# Side-chain swaps in a nanobody against KhpA

A strand valine, flanked by a proline and a lysine, marked the site examined on KhpA, a bacterial RNA-binding protein.

Target sequence: MTEARNSDPASLVEYIARSLVRNPDDVQVLPVKSPASLILELRVNKDDIGMIIGKGGRIAKAVRVLLNAISVKKIILDDGREERYQKVLLEIVDEA

Starting nanobody: QVQLQESGGGLVQAGGSLRLSCAASRSLSSIKVVNWYRQPPGMQRELVATIVRSGRTDYADSVKGRFTISRDRARNTVYLQMNSLKPEDTGVYYCNAQLYRFGSYEPDNYWGQGTQVTVSS

The two are predicted to dock like this:
Amino acid sequence: MTEARNSDPASLVEYIARSLVRNPDDVQVLPVKSPASLILELRVNKDDIGMIIGKGGRIAKAVRVLLNAISVKKIILDDGREERYQKVLLEIVDEA
Amino acid sequence: QVQLQESGGGLVQAGGSLRLSCAASRSLSSIKVVNWYRQPPGMQRELVATIVRSGRTDYADSVKGRFTISRDRARNTVYLQMNSLKPEDTGVYYCNAQLYRFGSYEPDNYWGQGTQVTVSS
């Protein structure tokens, strides 16, 4: 797996999302810097949103639990520098 | 591609309030993230508040509870309501919009020209 060096939360969410959906090539995870947290915007094919949320929201809740529990709350910039955050939040984008 | 115009800055006494506006030349539905930054005199620009497309907001600790970022999709405008202003809130406030194209992890950043906020004691 060519992503063995990607240990950041965005890569984790991308891997999970691609494993759950019918259209893995439409999965995008956009890390958004905010003042106190790293917000991961997860975009999927609109037909896959239900798969990511899950019945009663339970899949989305589970992913949020994992993001709260991980010890590595950082992104790695293109120049190799790291930015670290206190919190990592998941936003599932249901764009019309 | 996106033009941003800030307004609403000015001189205000400590304890007072101001509402900044950031009018966008493109529909807010095409803009993924809008930020407010500020630059105090002689200091580096700092991120103050963020609103993402879903409506989730986040704030710097120094303004949390006093500032509120919001948006009006009909007017293509993002606001920063600033209450209980302090002299340390003085600076130039900049609106920043980020657009992400499909398949790209690097956002296109657009900046307004800034609006001056001065809080006197």

All structures and binding outcomes were predicted, with no experimental measurements behind them. Numbering ran sequentially along each chain, not by an antibody scheme. The starting nanobody, the initial lead, could not be placed reliably on the target.

## 1. R53G and D58L

With R53G and D58L in CDR2, computed binding went down. The swaps removed two opposite charges, but neither the lead nor this design had a dependable pose to explain the loss.

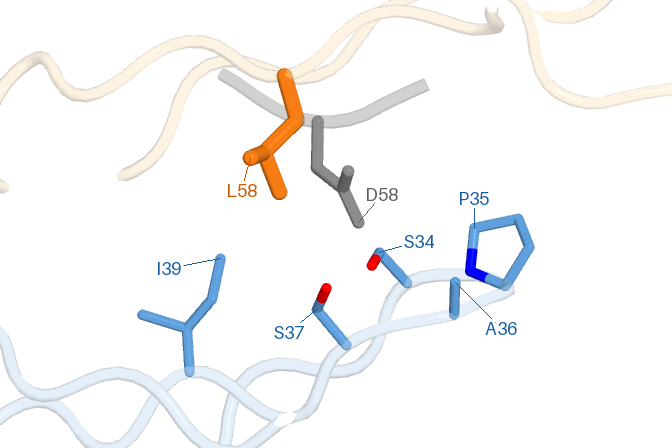
D58L near target Ser34, Pro35 and Ser37, with the old side chain gray, the new one orange and target residues blue. Each close-up shows one of several predicted models, with close polar atoms joined by dashes; the discussion ignores those that don't recur across predictions.

## 2. F102A and G103T

The CDR3 swaps F102A and G103T left predicted affinity about the same and were not kept. They removed an aromatic ring and replaced a flexible glycine, while placement stayed uncertain.

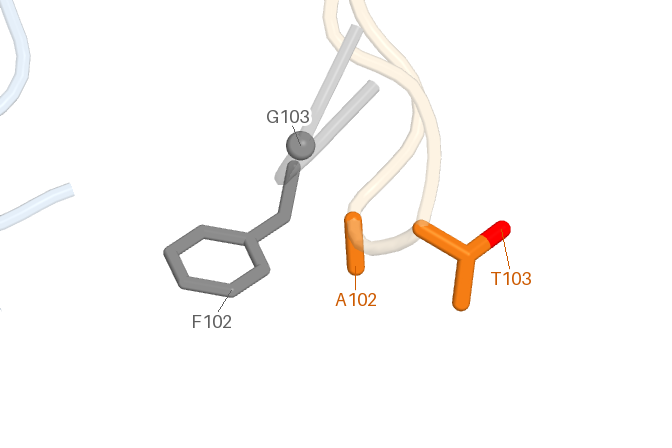
F102A and G103T, with the old binder laid onto the new pose and no target residue close enough to draw.

## 3. T50V and R53H

Computed binding was essentially unchanged by T50V and R53H, so the lead stayed. CDR2 lost a hydroxyl and traded arginine for a mostly neutral ring, with no reliable contacts to compare.

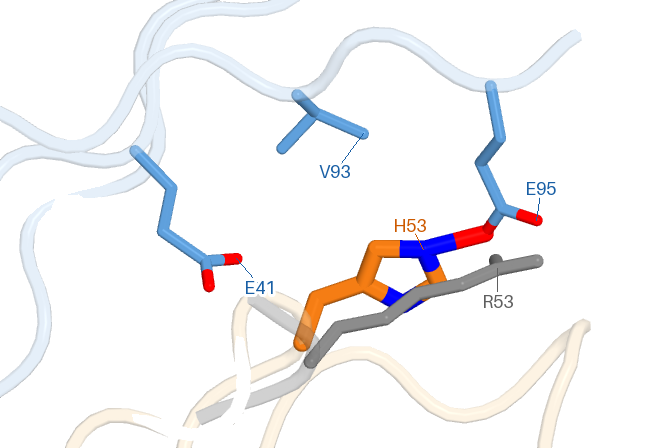
R53H near target Glu41, Val93 and Glu95.

## 4. Y59P and F102A

Pairing Y59P in CDR2 with F102A in CDR3 gave a poorer predicted binder. Two aromatic rings were lost and proline constrained the backbone, but no trustworthy interface showed which mattered.

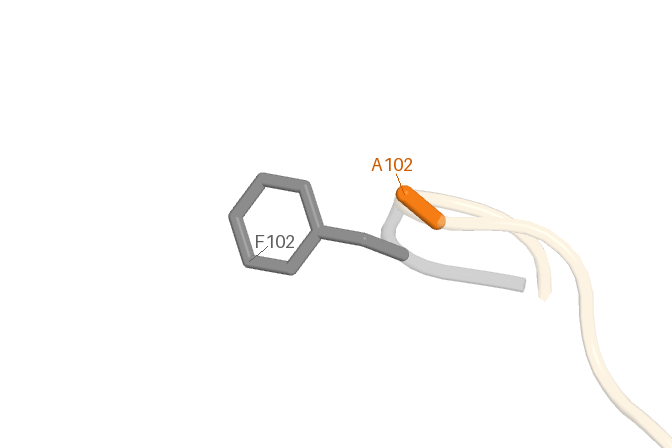
F102A, with the old binder overlaid on the new pose and no target residue within drawing range.

## 5. R56N and D58G

Predicted affinity was lower after R56N and D58G. Two charged CDR2 residues became smaller and neutral, and their partners on the target, if any, were unresolved.

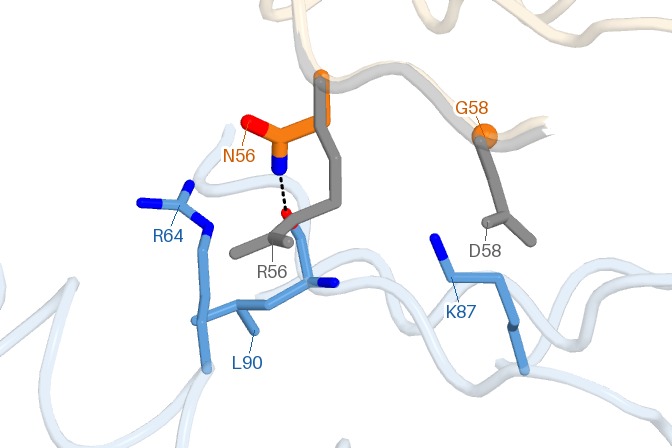
D58G and R56N near target Arg64, Lys87 and Leu90, with the old binder overlaid on the new pose.

## 6. T50V and Y59N

The design carrying T50V and Y59N was a poorer predicted binder. One CDR2 position became nonpolar and another exchanged a ring for a small amide, but the pose was too uncertain to interpret.

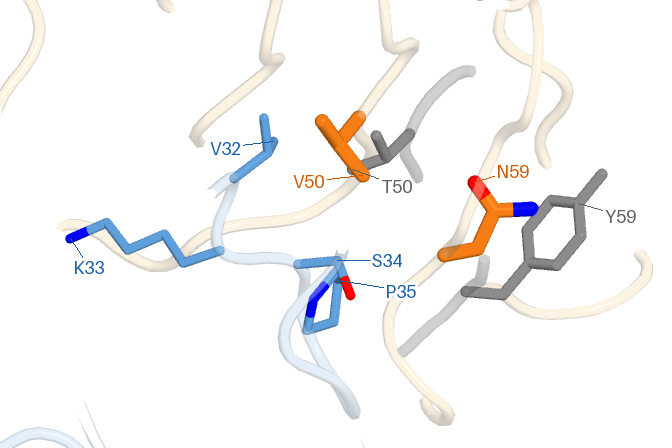
T50V and Y59N near target Val32, Lys33, Ser34 and Pro35.

## 7. N35Y and V52L

With N35Y in CDR1 and V52L in CDR2, computed binding went down. Both swaps added bulk, although crowding could not be established without a settled pose.

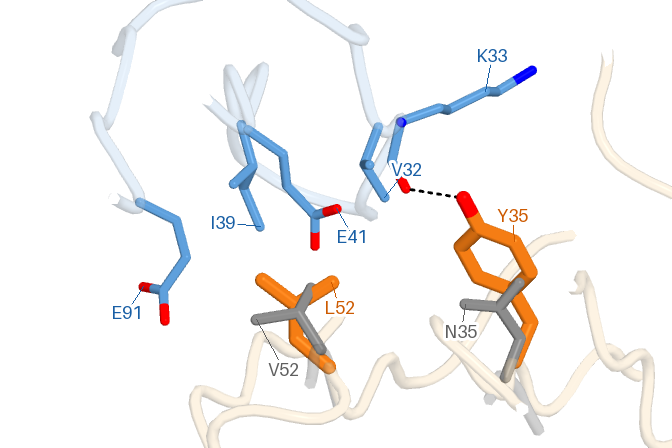
V52L and N35Y near target Val32, Lys33 and Ile39.

## 8. S54R and Y59L

S54R and Y59L made little difference to predicted affinity and were set aside. CDR2 gained a positive charge and an aliphatic side chain, yet still found no definite position on the target.

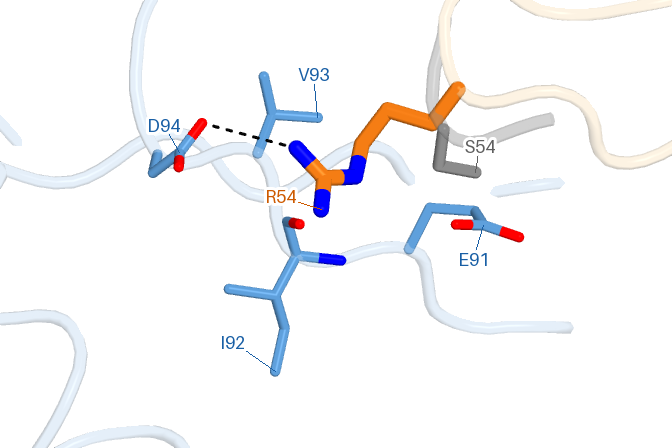
S54R near target Glu91, Ile92, Val93 and Asp94.

## 9. D58N

The single CDR2 swap D58N lowered predicted affinity. Asparagine resembles aspartate in size but lacks its charge, which suggested that the carboxylate was useful, though no reliable contacts showed how.

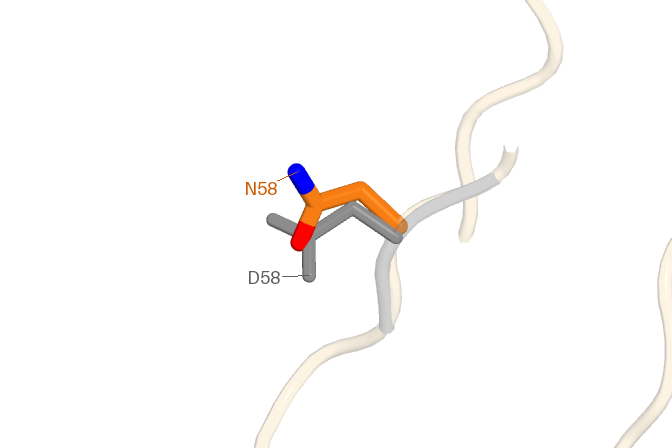
D58N, with the old binder laid onto the new pose and no target residue near enough to show.

## 10. N35I and Y100W

N35I in CDR1 and Y100W in CDR3 produced a poorer predicted binder. An amide became a hydrophobic branch and an aromatic side chain grew, but the modelled complex was too doubtful to supply a reason.

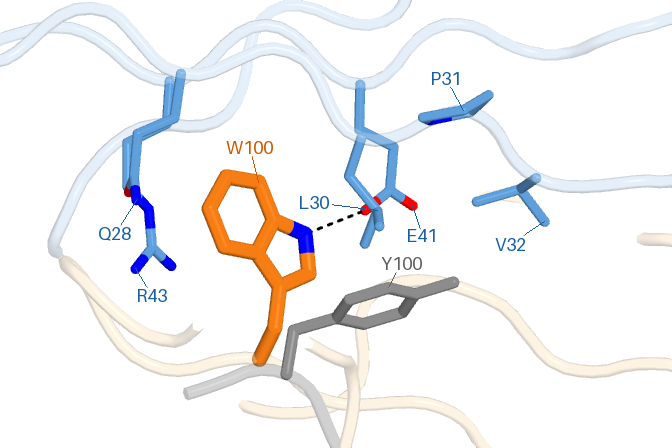
Y100W near target Leu30, Pro31 and Val32.

## 11. D58E and G103L

Computed binding went down with D58E in CDR2 and G103L in CDR3. The first lengthened an acid and the second put bulk in place of glycine. The interface remained undefined.

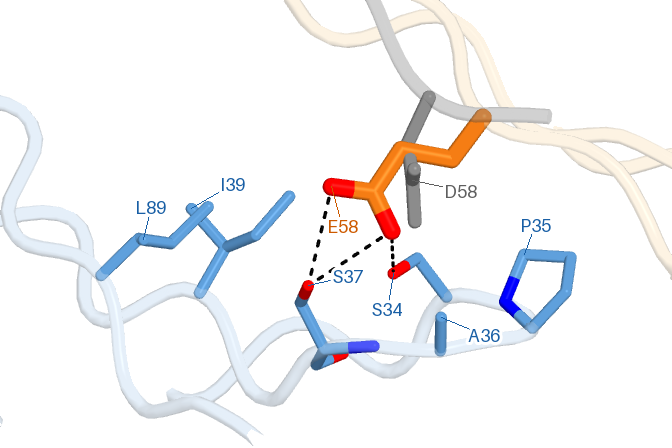
D58E near target Ser34, Pro35, Ala36 and Ser37.

## 12. R53L and R56E

After R53L and R56E, predicted affinity was lower. CDR2 lost two positive charges and gained a negative one, again without interpretable contacts. The starting nanobody was still the current lead.

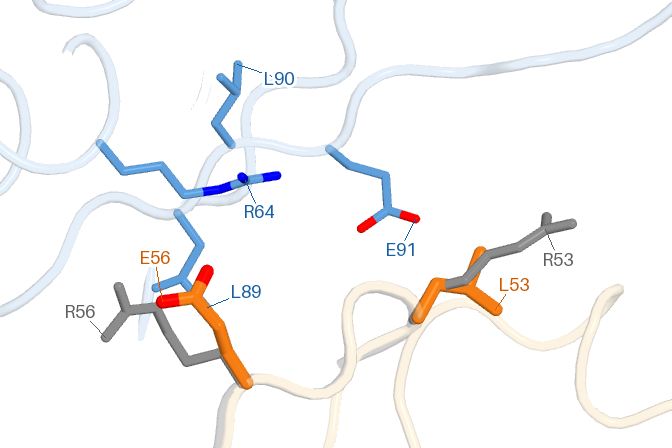
R56E and R53L near target Arg64, Leu89 and Glu91, with the old binder overlaid on the new pose.

## 13. Y100F and Y105R

The CDR3 swaps Y100F and Y105R gave a far better predicted binder, which became the current lead. Unlike its parent, it adopted a well-defined pose. Binder Phe100, lacking the tyrosine hydroxyl, rested against the nonpolar strand residues Leu30 and Val32 of the target.

Binder Arg105 formed a salt bridge with target Asp8 and hydrogen bonds to target Ser11 and the Ile76 backbone. It also lay against target Arg5, Pro31 and Ile75, despite sharing a positive charge with Arg5. Arginine's long stem and charged, hydrogen-donating tip plausibly suited this mixed surface, but the gain could not be assigned to either swap alone.

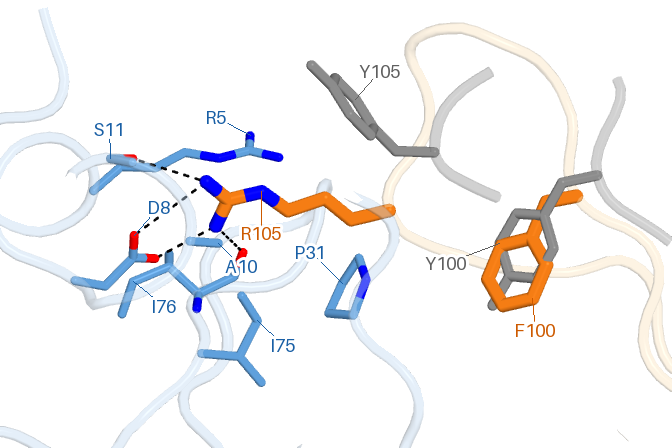
Y105R and Y100F, with target residues including Arg5, Asp8, Ser11 and Ile76.

## 14. K32P

With K32P in CDR1, computed binding went up, and the swap was carried forward. Binder Lys32 had held its positive charge near target Arg43, whereas proline made nonpolar contact with target Leu30. Relief of repulsion and the new packing were likely reasons, perhaps helped by a stiffer loop. Elsewhere, binder Ser54 came against target Glu91, and binder Asp58 lost a hydrogen bond to target Ser37.

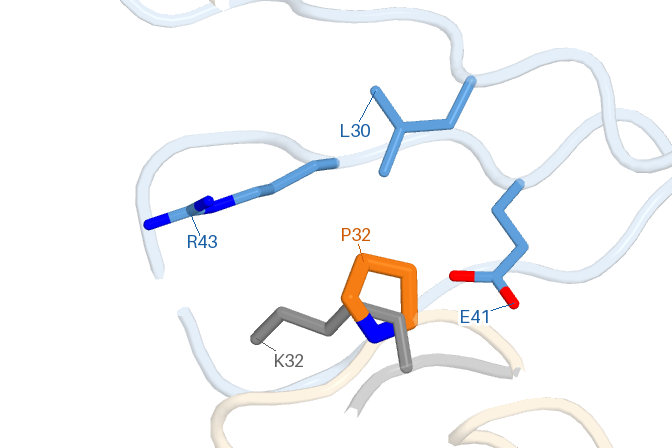
K32P near target Leu30, Glu41 and Arg43.

## 15. V33A and S104L

Predicted affinity was higher with V33A in CDR1 and S104L in CDR3, and this design became the current lead. The smaller binder Ala33 kept the contact that valine had made with target Val32. Binder Ser104 had hydrogen-bonded to target Asp78, and leucine leaned against that residue instead.

Binder Gln98 gained a hydrogen bond to the backbone of target Lys33. Binder Glu106 no longer held its charge near target Asp78 and hydrogen-bonded to it through its own backbone. Packing was lost between binder Glu106 and target Leu77, and between binder Arg56 and target Ile39. The new bonds and eased repulsion may have outweighed those losses, though neither swap was tested separately.

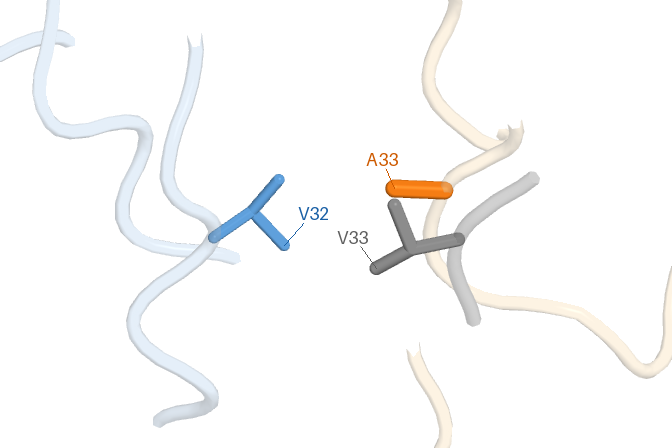
V33A beside target Val32.

## 16. N35Y and R53S

N35Y in CDR1 and R53S in CDR2 sent computed binding sharply down, and both were discarded. In the current lead, binder Asn35 had only grazed target Lys33, while binder Arg53 had formed a salt bridge with target Glu41, close to the like-charged target Arg43. After the swaps, the nanobody could no longer be placed reliably.

Losing the salt bridge or forcing in a bulky tyrosine could have been responsible. Earlier pairs containing N35Y, R53G or R53L had also fared worse, and the pair containing R53H had not, but all lacked a defined pose and none isolated either position.

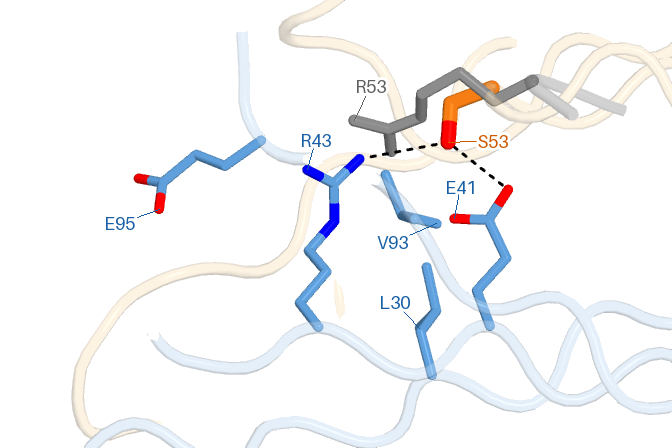
R53S near target Leu30, Glu41 and Arg43.

## What the predictions favored

Design 15 was the best overall and a far better predicted binder than the start. It carried K32P, V33A, Y100F, S104L and Y105R.

Final nanobody: QVQLQESGGGLVQAGGSLRLSCAASRSLSSIPAVNWYRQPPGMQRELVATIVRSGRTDYADSVKGRFTISRDRARNTVYLQMNSLKPEDTGVYYCNAQLFRFGLREPDNYWGQGTQVTVSS

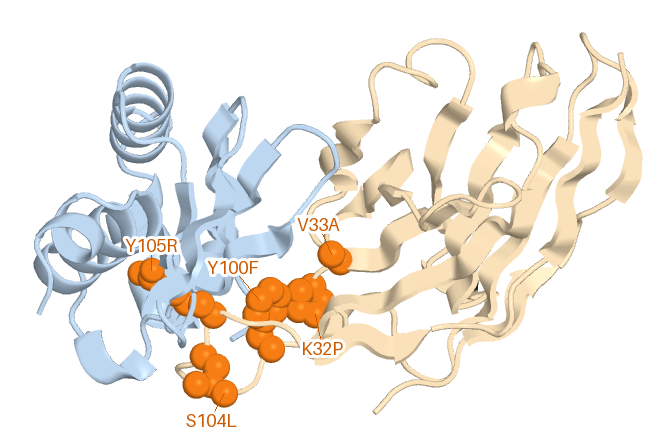
The final complex, with the target pale blue, the binder pale orange and side chains that differ from the start as orange spheres.

The predictions favored nonpolar cover for the target strand from Leu30 to Val32, supplied by binder Pro32, Ala33, Val52 and Phe100. Binder Phe102 extended the contact to target Gln28, and framework Leu47 to target Lys33 through Pro35. In CDR3, the favored arrangement had an arginine at 105 reaching target Asp8 and Ser11, a leucine at 104 against target Asp78, and a glutamate at 106 paired with target Arg81.

CDR2 kept its original sequence. Binder Arg53 and Arg56 formed salt bridges with target Glu41 and Glu91, respectively, while the short acid at binder position 58 hydrogen-bonded to the target loop from Ser34 to Ser37.

The predictions argued against a lysine at binder position 32, near target Arg43, and against combining N35Y with R53S. They also disfavored replacing binder Asp58: every design that did so had lower predicted affinity, although only D58N tested that position alone.